# Shaping an antibody against a bacterial DUF1667 protein

How does an antibody grip a surface that is both oily and charged? This site on a bacterial DUF1667 domain-containing protein mixes hydrophobic side chains with arginines and acidic groups, and covering a charge costs energy unless a partner replaces the water around it.

Target sequence: MSTRELTCVVCPGGCTIVVDVDNDETPVVTRIQGNNCPRGEAWARQEVENPMRTIASSVPVRGGDFPLVSVRTRRPIPLTKIREVMEEIRTLSLEAPVEIGSVVLASPAGCDTEVVATRRVKAAAPCAGA

Starting antibody Fv: VH: QVQLQESGPGLVKPSETLSLTCTVSGFDIYNSVLHWVRQAPGKGLEWLGVILSAGQAFYNTPFTSRLTISVDTSKNQFSLKLSSVTAADTAVYYCARTDDDAFDHWGQGTLVTVSS VL: EIVLTQSPDFQSVTPKEKVTITCRASQSVDSYLHWYQQKPDQSPKLLIKHATELESGIPSRFSGSGSGTDFTLTINSLEAEDAATYYCQQTDSMPLTFGQGTKLEIK

A model of the two together, with the target as the first chain:
């Protein structure tokens, strides 16, 4: 039995929510107190039992007018999957052009989301003749 | 909470190597893309280069022969080395982080003076 | 290299007035232009990203507009605390470049 204190991020009020759990390693919520809205309770349970995060990073681009493209998971992924997803992203190297919203990974680490480009990178102009 | 702090010697002799470290802390360190920017006293901002957490670095053209940017992930540190410095390299040096192209977090800056 | 030219270089302003600062790029940067505020002896602070997006925690009197080559930062009803130097920055193409800066002072 342990107690955790969270600051709710669902609304601008920032409620302090106290959560009791049955253990620290695979917590199951036994009690939630201090939420001022119904969504605060659901959020606190999710945050404690299965925290989710969005990943943002950058990937090298060959042949572009910019050598990097920003990428992001379209939907949040489990905290426990972040390392695997980051390792897949770190192996990427893209060819220009890259369009906003293009899918660069379809199911990273088996997660139900894509990794998508969040900016464009144009192809570099051909070199002028020597 | 993301914090960046530059550290290193404030005085460097001409022709020697300027060496700085940026220490990053906070919840989102795994996705850090870090830039180095400098500002000569009373002057504007000059972008020096960028490094990905995986170690790939890209440099502003005038600096490609003198500048090395590196990362030590075990220490949450990024480093800058600028060789063969002159008085023209006197500046406040900043590290800055980006999430989606814009530099949303900046270190406090450190003044490096190049003088005999 | 993309050159960003800001106007004016300097402006002395009265509190409560509307202030407009422009940034012109030597070629299109689409919407990859950002605005920073820098007070004396401080680091730059992001105000506007992607030409028009107000950064979290920045007062709503700040706004940005434009795309392509012509961009504007607007301060509606200037406050005394807005005395600072303002920089535009493009991230469309390497090398990343900043405008030369616009210094605002209070009359």

All structures and effects on binding here come from computation rather than experiment. HC and LC mark the antibody's heavy and light chains, each numbered sequentially; residues with neither label belong to the target. Each mutant is built on and compared with the baseline, the best design so far.

## 1. HC Asn31Trp/HC Ala54Ile/LC Asp30Leu

Q: HC Asn31 touches Met86, HC Ala54 touches Arg90, and LC Asp30 forms a salt bridge with Arg120. For predicted binding, is this mutant an upgrade or a downgrade?

A: A large downgrade. It cannot be placed reliably on the target, so there are no contacts to explain why.

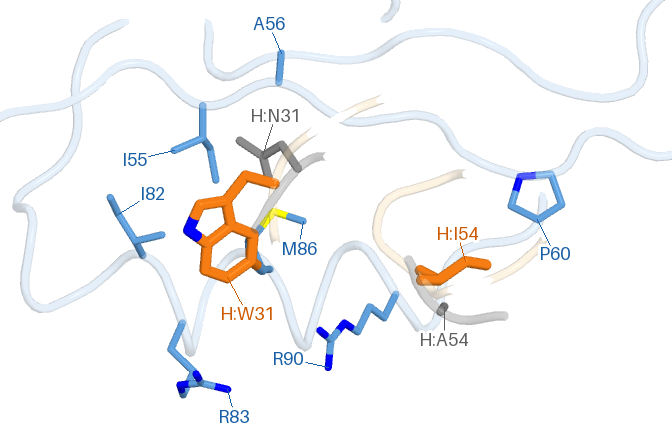
HC Asn31Trp/HC Ala54Ile near Met86 and Arg90, with old side chains gray, new ones orange and target residues blue. Each close-up shows one of several predicted models, with close polar atoms joined by dashes; the text follows the consensus of the predictions, so the two can differ.

## 2. HC Phe58Tyr

Q: HC Phe58, in CDR-H2, rests against Pro67 and Leu68. True or false: the mutant is predicted to bind less tightly than the baseline.

A: False; it should bind more tightly, and becomes the baseline. Tyrosine keeps both contacts, and the HC Ser53 backbone gains a hydrogen bond to Arg90, although several LC contacts with Arg120 disappear. The added hydroxyl has no evident partner, so its benefit may be indirect.

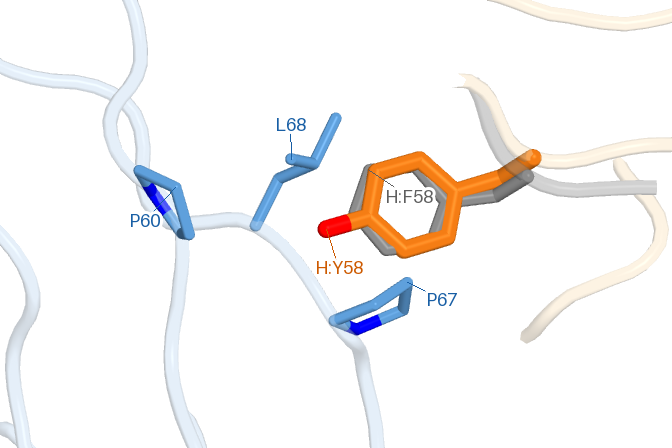
HC Phe58Tyr beside Pro60, Pro67 and Leu68.

## 3. HC Asn31Phe/LC Met94Ala

Q: HC Asn31, in CDR-H1, touches Met86, while LC Met94, in CDR-L3, lies against Phe66 and Pro67. Would predicted binding be better or worse after these replacements?

A: Better, and both carry forward. HC Phe31 reaches Ile82 as well as Met86, LC Ala94 makes a backbone-to-backbone hydrogen bond with Asp65, and LC Asp92 regains its salt bridge to Arg120. The ring plausibly suits the helix's oily face while alanine lets the backbones meet, but their contributions cannot be separated.

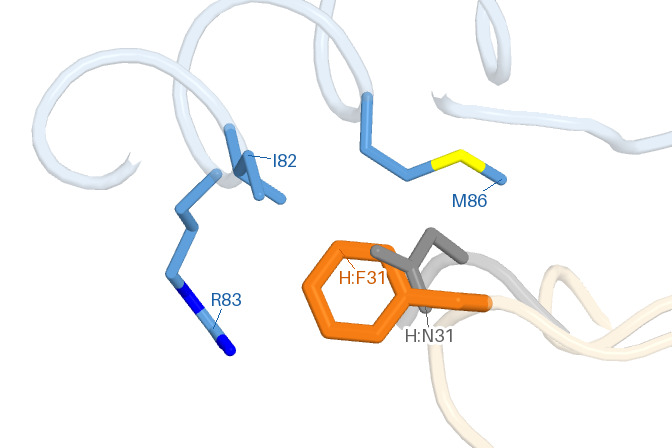
HC Asn31Phe with Ile82, Arg83 and Met86.

## 4. HC Asp28Lys/HC Ala54Val

Q: HC Asp28 only grazes Arg83, and HC Ala54 now just brushes Arg90. Is this pair a predicted upgrade or downgrade?

A: A large downgrade. HC Val54 leans on Arg90, but HC Lys28 finds no lasting partner, and HC Tyr30 loses its packing against Arg83 and Met86. Repulsion between lysine and Arg83, or extra bulk at HC 54, may be responsible.

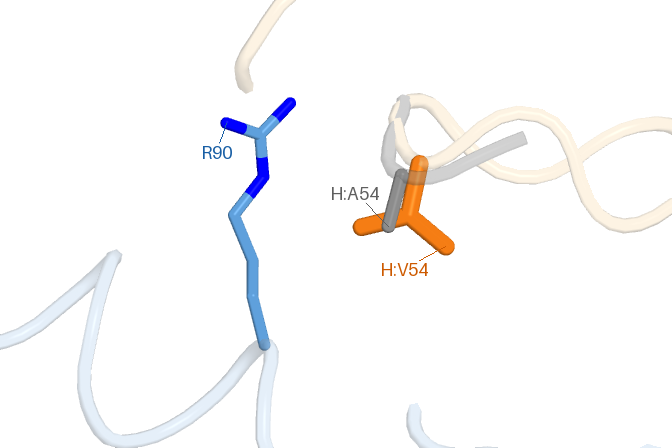
HC Ala54Val next to Arg90.

## 5. LC Thr91Trp

Q: LC Thr91, in CDR-L3, hydrogen-bonds to Arg119 through its backbone. True or false: tryptophan here weakens modelled binding.

A: False; predicted binding is roughly equal, so the baseline stays. The backbone bond survives and the ring reaches Phe66, but HC Asp101 loses its salt bridge to Arg119 and LC Tyr32 its hydrogen bond to Arg120. Gains and losses may cancel.

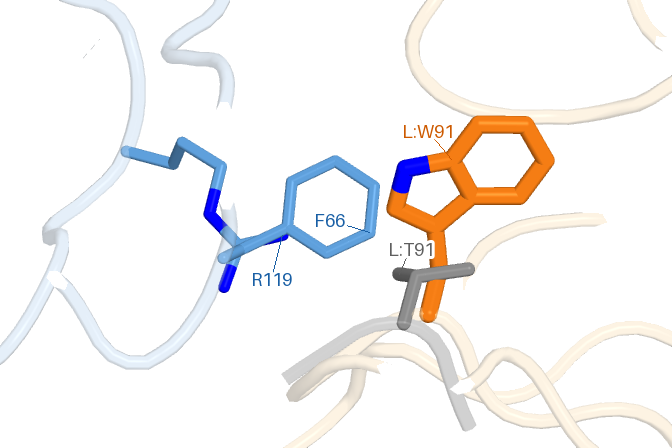
LC Thr91Trp with Phe66 and Arg119.

## 6. HC Tyr30Glu/HC Asp100His/LC Asp92Trp

Q: HC Tyr30 lies along Arg83, Met86 and Arg90 and hydrogen-bonds to Glu87. HC Asp100 hydrogen-bonds to Ser70 and Thr118, and LC Asp92 pairs with Arg120 near the like-charged Asp65. Should this mutant bind better or worse?

A: Worse, the prediction says. HC Glu30 hardly reaches the helix, HC His100 touches Thr118 without either hydrogen bond, and LC Trp92 trades the salt bridge for packing against Arg120 and Lys122. The new packing apparently cannot repay the lost polar bonds.

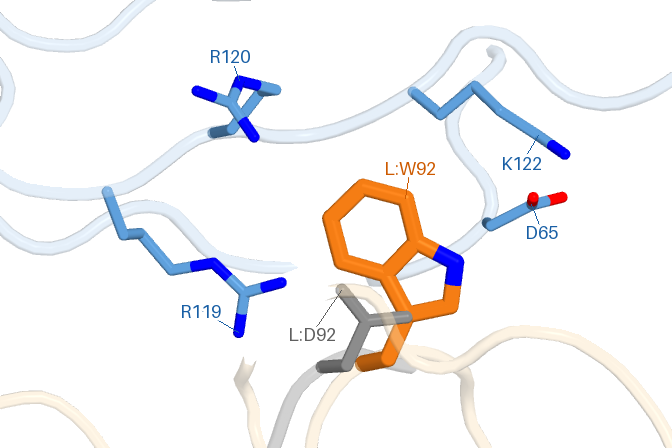
LC Asp92Trp among Asp65, Arg119, Arg120 and Lys122.

## 7. LC Tyr32Arg

Q: LC Tyr32, in CDR-L1, sits against Arg119 and Arg120 and hydrogen-bonds to the latter's backbone. For computed binding, is arginine an upgrade or a downgrade?

A: A large downgrade. LC Arg32 still touches Arg119 but loses Arg120. Putting one positive charge beside another probably compounds the loss of the ring and its hydrogen bond.

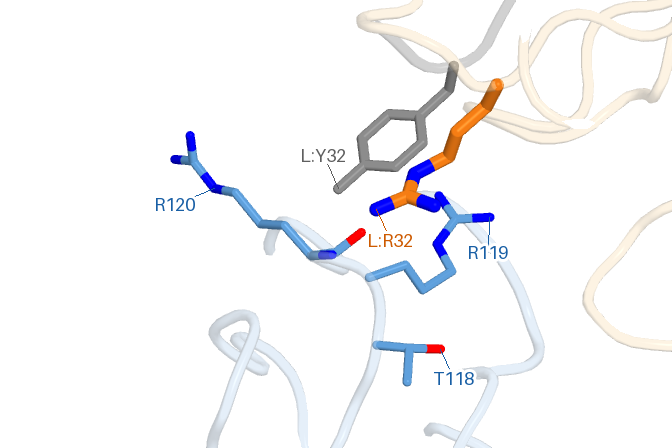
LC Tyr32Arg beside Thr118, Arg119 and Arg120.

## 8. HC Leu52Ser/HC Asp101Gln/LC Ala94Lys

Q: HC Leu52 covers Ser58, Pro60 and Leu68, HC Asp101 in CDR-H3 pairs with Arg119, and LC Ala94 bonds to the Asp65 backbone. True or false: this mutant is expected to bind less tightly.

A: True, predicted binding is far weaker. HC Ser52 loses steady contact, HC Gln101 holds Arg119 by a hydrogen bond instead of a salt bridge, and LC Lys94 adds contact with Pro67. Giving up both hydrophobic cover and a charge pair is a likely cost.

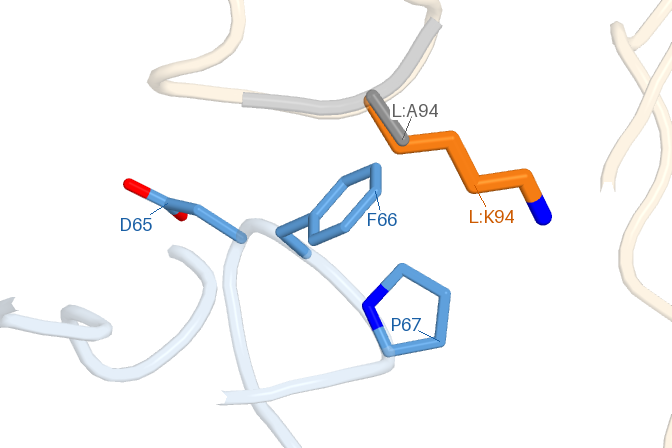
LC Ala94Lys near Asp65, Phe66 and Pro67.

## 9. LC Ala94Phe

Q: LC Ala94 meets Asp65 backbone to backbone. Would modelled binding be better or worse with phenylalanine?

A: Far worse. The bond persists and the ring gains Phe66 and Pro67, so the contacts do not explain the result. Since methionine and lysine here also belong to poorer designs, bulk may strain the fit.

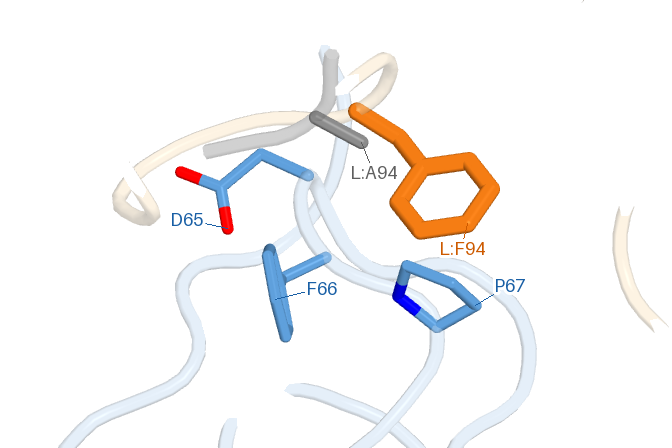
LC Ala94Phe with Asp65, Phe66 and Pro67.

## 10. HC Ser53Gly/LC Asp92Glu

Q: HC Ser53 hydrogen-bonds to Arg90, and LC Asp92 pairs with Arg120. Is this mutant an expected upgrade or downgrade?

A: A large downgrade. LC Glu92 bridges both Arg120 and Lys122, though it remains near Asp65. HC Gly53 lets go of Arg90, and CDR-H1 loses some packing on the helix. The missing side chain at HC 53 may outweigh the extra salt bridge, but neither replacement is tested alone.

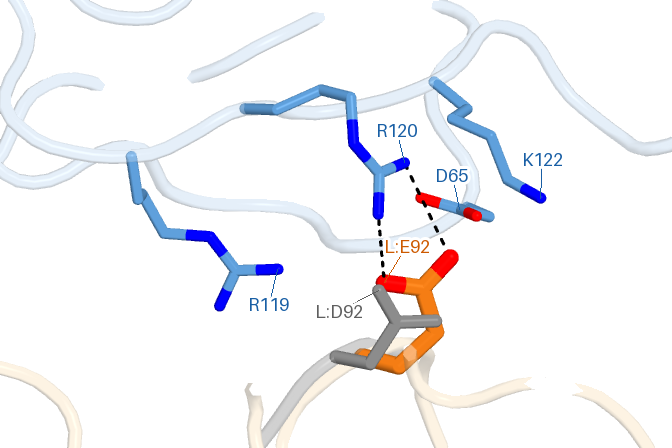
LC Asp92Glu among Asp65, Arg119, Arg120 and Lys122.

## 11. HC Ser53Tyr/HC Ala54Glu

Q: In CDR-H2, HC Ser53 bonds to Arg90, which HC Ala54 scarcely reaches. True or false: these replacements loosen predicted binding.

A: True, the mutant should bind less tightly. HC Tyr53 hydrogen-bonds to Ser57 and the Ser58 backbone and rests on Arg90, while HC Glu54 forms no salt bridge. Losing serine's bond to Arg90 and adding an unpaired charge may offset the gains.

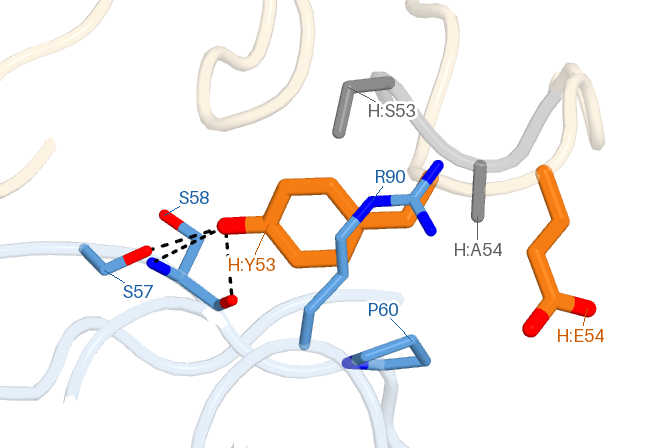
HC Ser53Tyr/HC Ala54Glu near Ser57, Ser58 and Arg90, with the old binder overlaid on the new pose.

## 12. HC Tyr58Asp/LC Tyr32Glu

Q: HC Tyr58 covers Pro67 and Leu68, and LC Tyr32 lies against Arg119 and Arg120. Would two acids make computed binding better or worse?

A: Worse, apparently. LC Glu32 gains a salt bridge to Arg119 but leaves Arg120, and HC Asp58 keeps only Pro67. A matching charge seems insufficient to replace two aromatic surfaces.

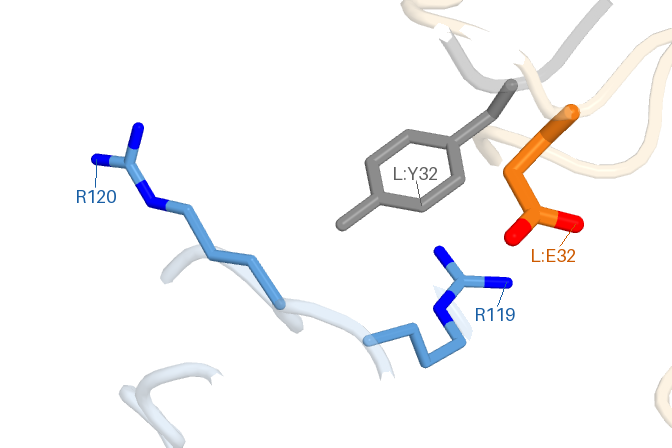
LC Tyr32Glu beside Arg119 and Arg120.

## 13. HC Tyr30Glu/HC Asp101Ser/LC Thr91Lys

Q: HC Tyr30 spans the helix from Arg83 to Arg90, while HC Asp101 and the LC Thr91 backbone hold Arg119. For predicted binding, is this mutant an upgrade or a downgrade?

A: A large downgrade. HC Glu30 pairs with Arg83 but approaches the like-charged Glu87, and HC Ser101 loses Arg119. LC Lys91 keeps the backbone bond and touches Phe66. Removing an acid and adding a base around Arg119 probably hurts.

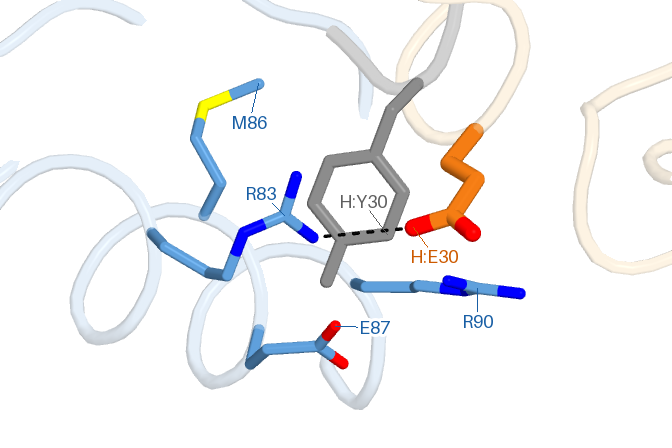
HC Tyr30Glu with Arg83, Met86, Glu87 and Arg90.

## 14. HC Leu52Ile/HC Ser53Asn/LC Leu96Ile

Q: HC Leu52 contacts Ser58, Pro60 and Leu68, HC Ser53 bonds to Arg90, and LC Leu96 touches Phe66. True or false: this mutant is predicted to bind less tightly.

A: False; it should bind more tightly, and becomes the baseline. HC Ile52 retains Pro60 and Leu68, and LC Ile96 retains Phe66. HC Asn53 hydrogen-bonds to the Ser58 backbone and, through its own backbone, to Arg90. Linking strand and helix may help, though the replacements share the credit. CDR-H1 contacts shift toward Glu87 and Arg90, but they also do so in poorer mutants.

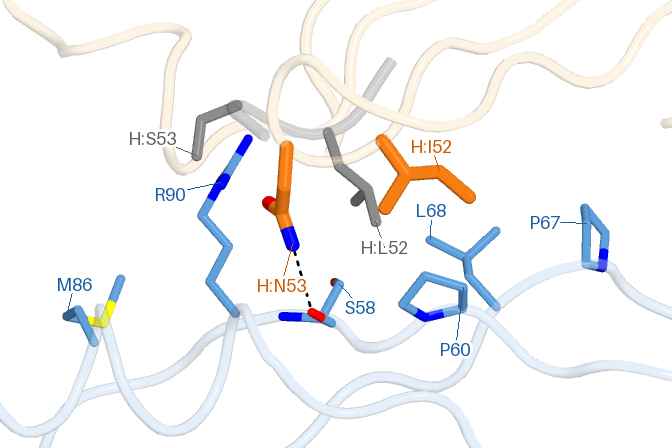
HC Leu52Ile/HC Ser53Asn with Ser58, Pro60, Leu68 and Arg90.

## What this target wants

The best design combines mutants 2, 3 and 14, giving HC Asn31Phe/Leu52Ile/Ser53Asn/Phe58Tyr and LC Met94Ala/Leu96Ile. Its predicted binding is far better than the starting antibody's.

Final sequence: VH: QVQLQESGPGLVKPSETLSLTCTVSGFDIYFSVLHWVRQAPGKGLEWLGVIINAGQAYYNTPFTSRLTISVDTSKNQFSLKLSSVTAADTAVYYCARTDDDAFDHWGQGTLVTVSS VL: EIVLTQSPDFQSVTPKEKVTITCRASQSVDSYLHWYQQKPDQSPKLLIKHATELESGIPSRFSGSGSGTDFTLTINSLEAEDAATYYCQQTDSAPITFGQGTKLEIK

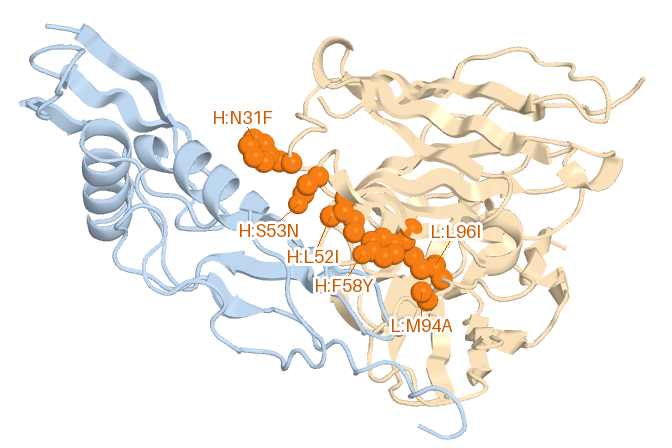
The final complex, with the target pale blue, the antibody pale orange and side chains that differ from the start as orange spheres.

Along the helix carrying Met86 and Arg90, the predictions favor aromatic rings at HC 30 and HC 31, with a compact hydrogen-bonding residue at HC 53. Over Pro60, Phe66, Pro67 and Leu68, they favor branched hydrophobic side chains at HC 52 and LC 96, and tyrosine at HC 58. Around Arg119 and Arg120, they favor LC Tyr32 supported by aspartates at HC 101, LC 30 and LC 92. HC Asp28 pairs with Arg83, and HC Asp100 bonds to Ser70.

The clearest things to avoid, each predicted from a single replacement, are a positive charge at LC 32 and a bulky ring in place of alanine at LC 94. More tentatively, the combined mutants argue against enlarging HC Ala54, swapping interface tyrosines for acids, or removing the acids that face the target's arginines.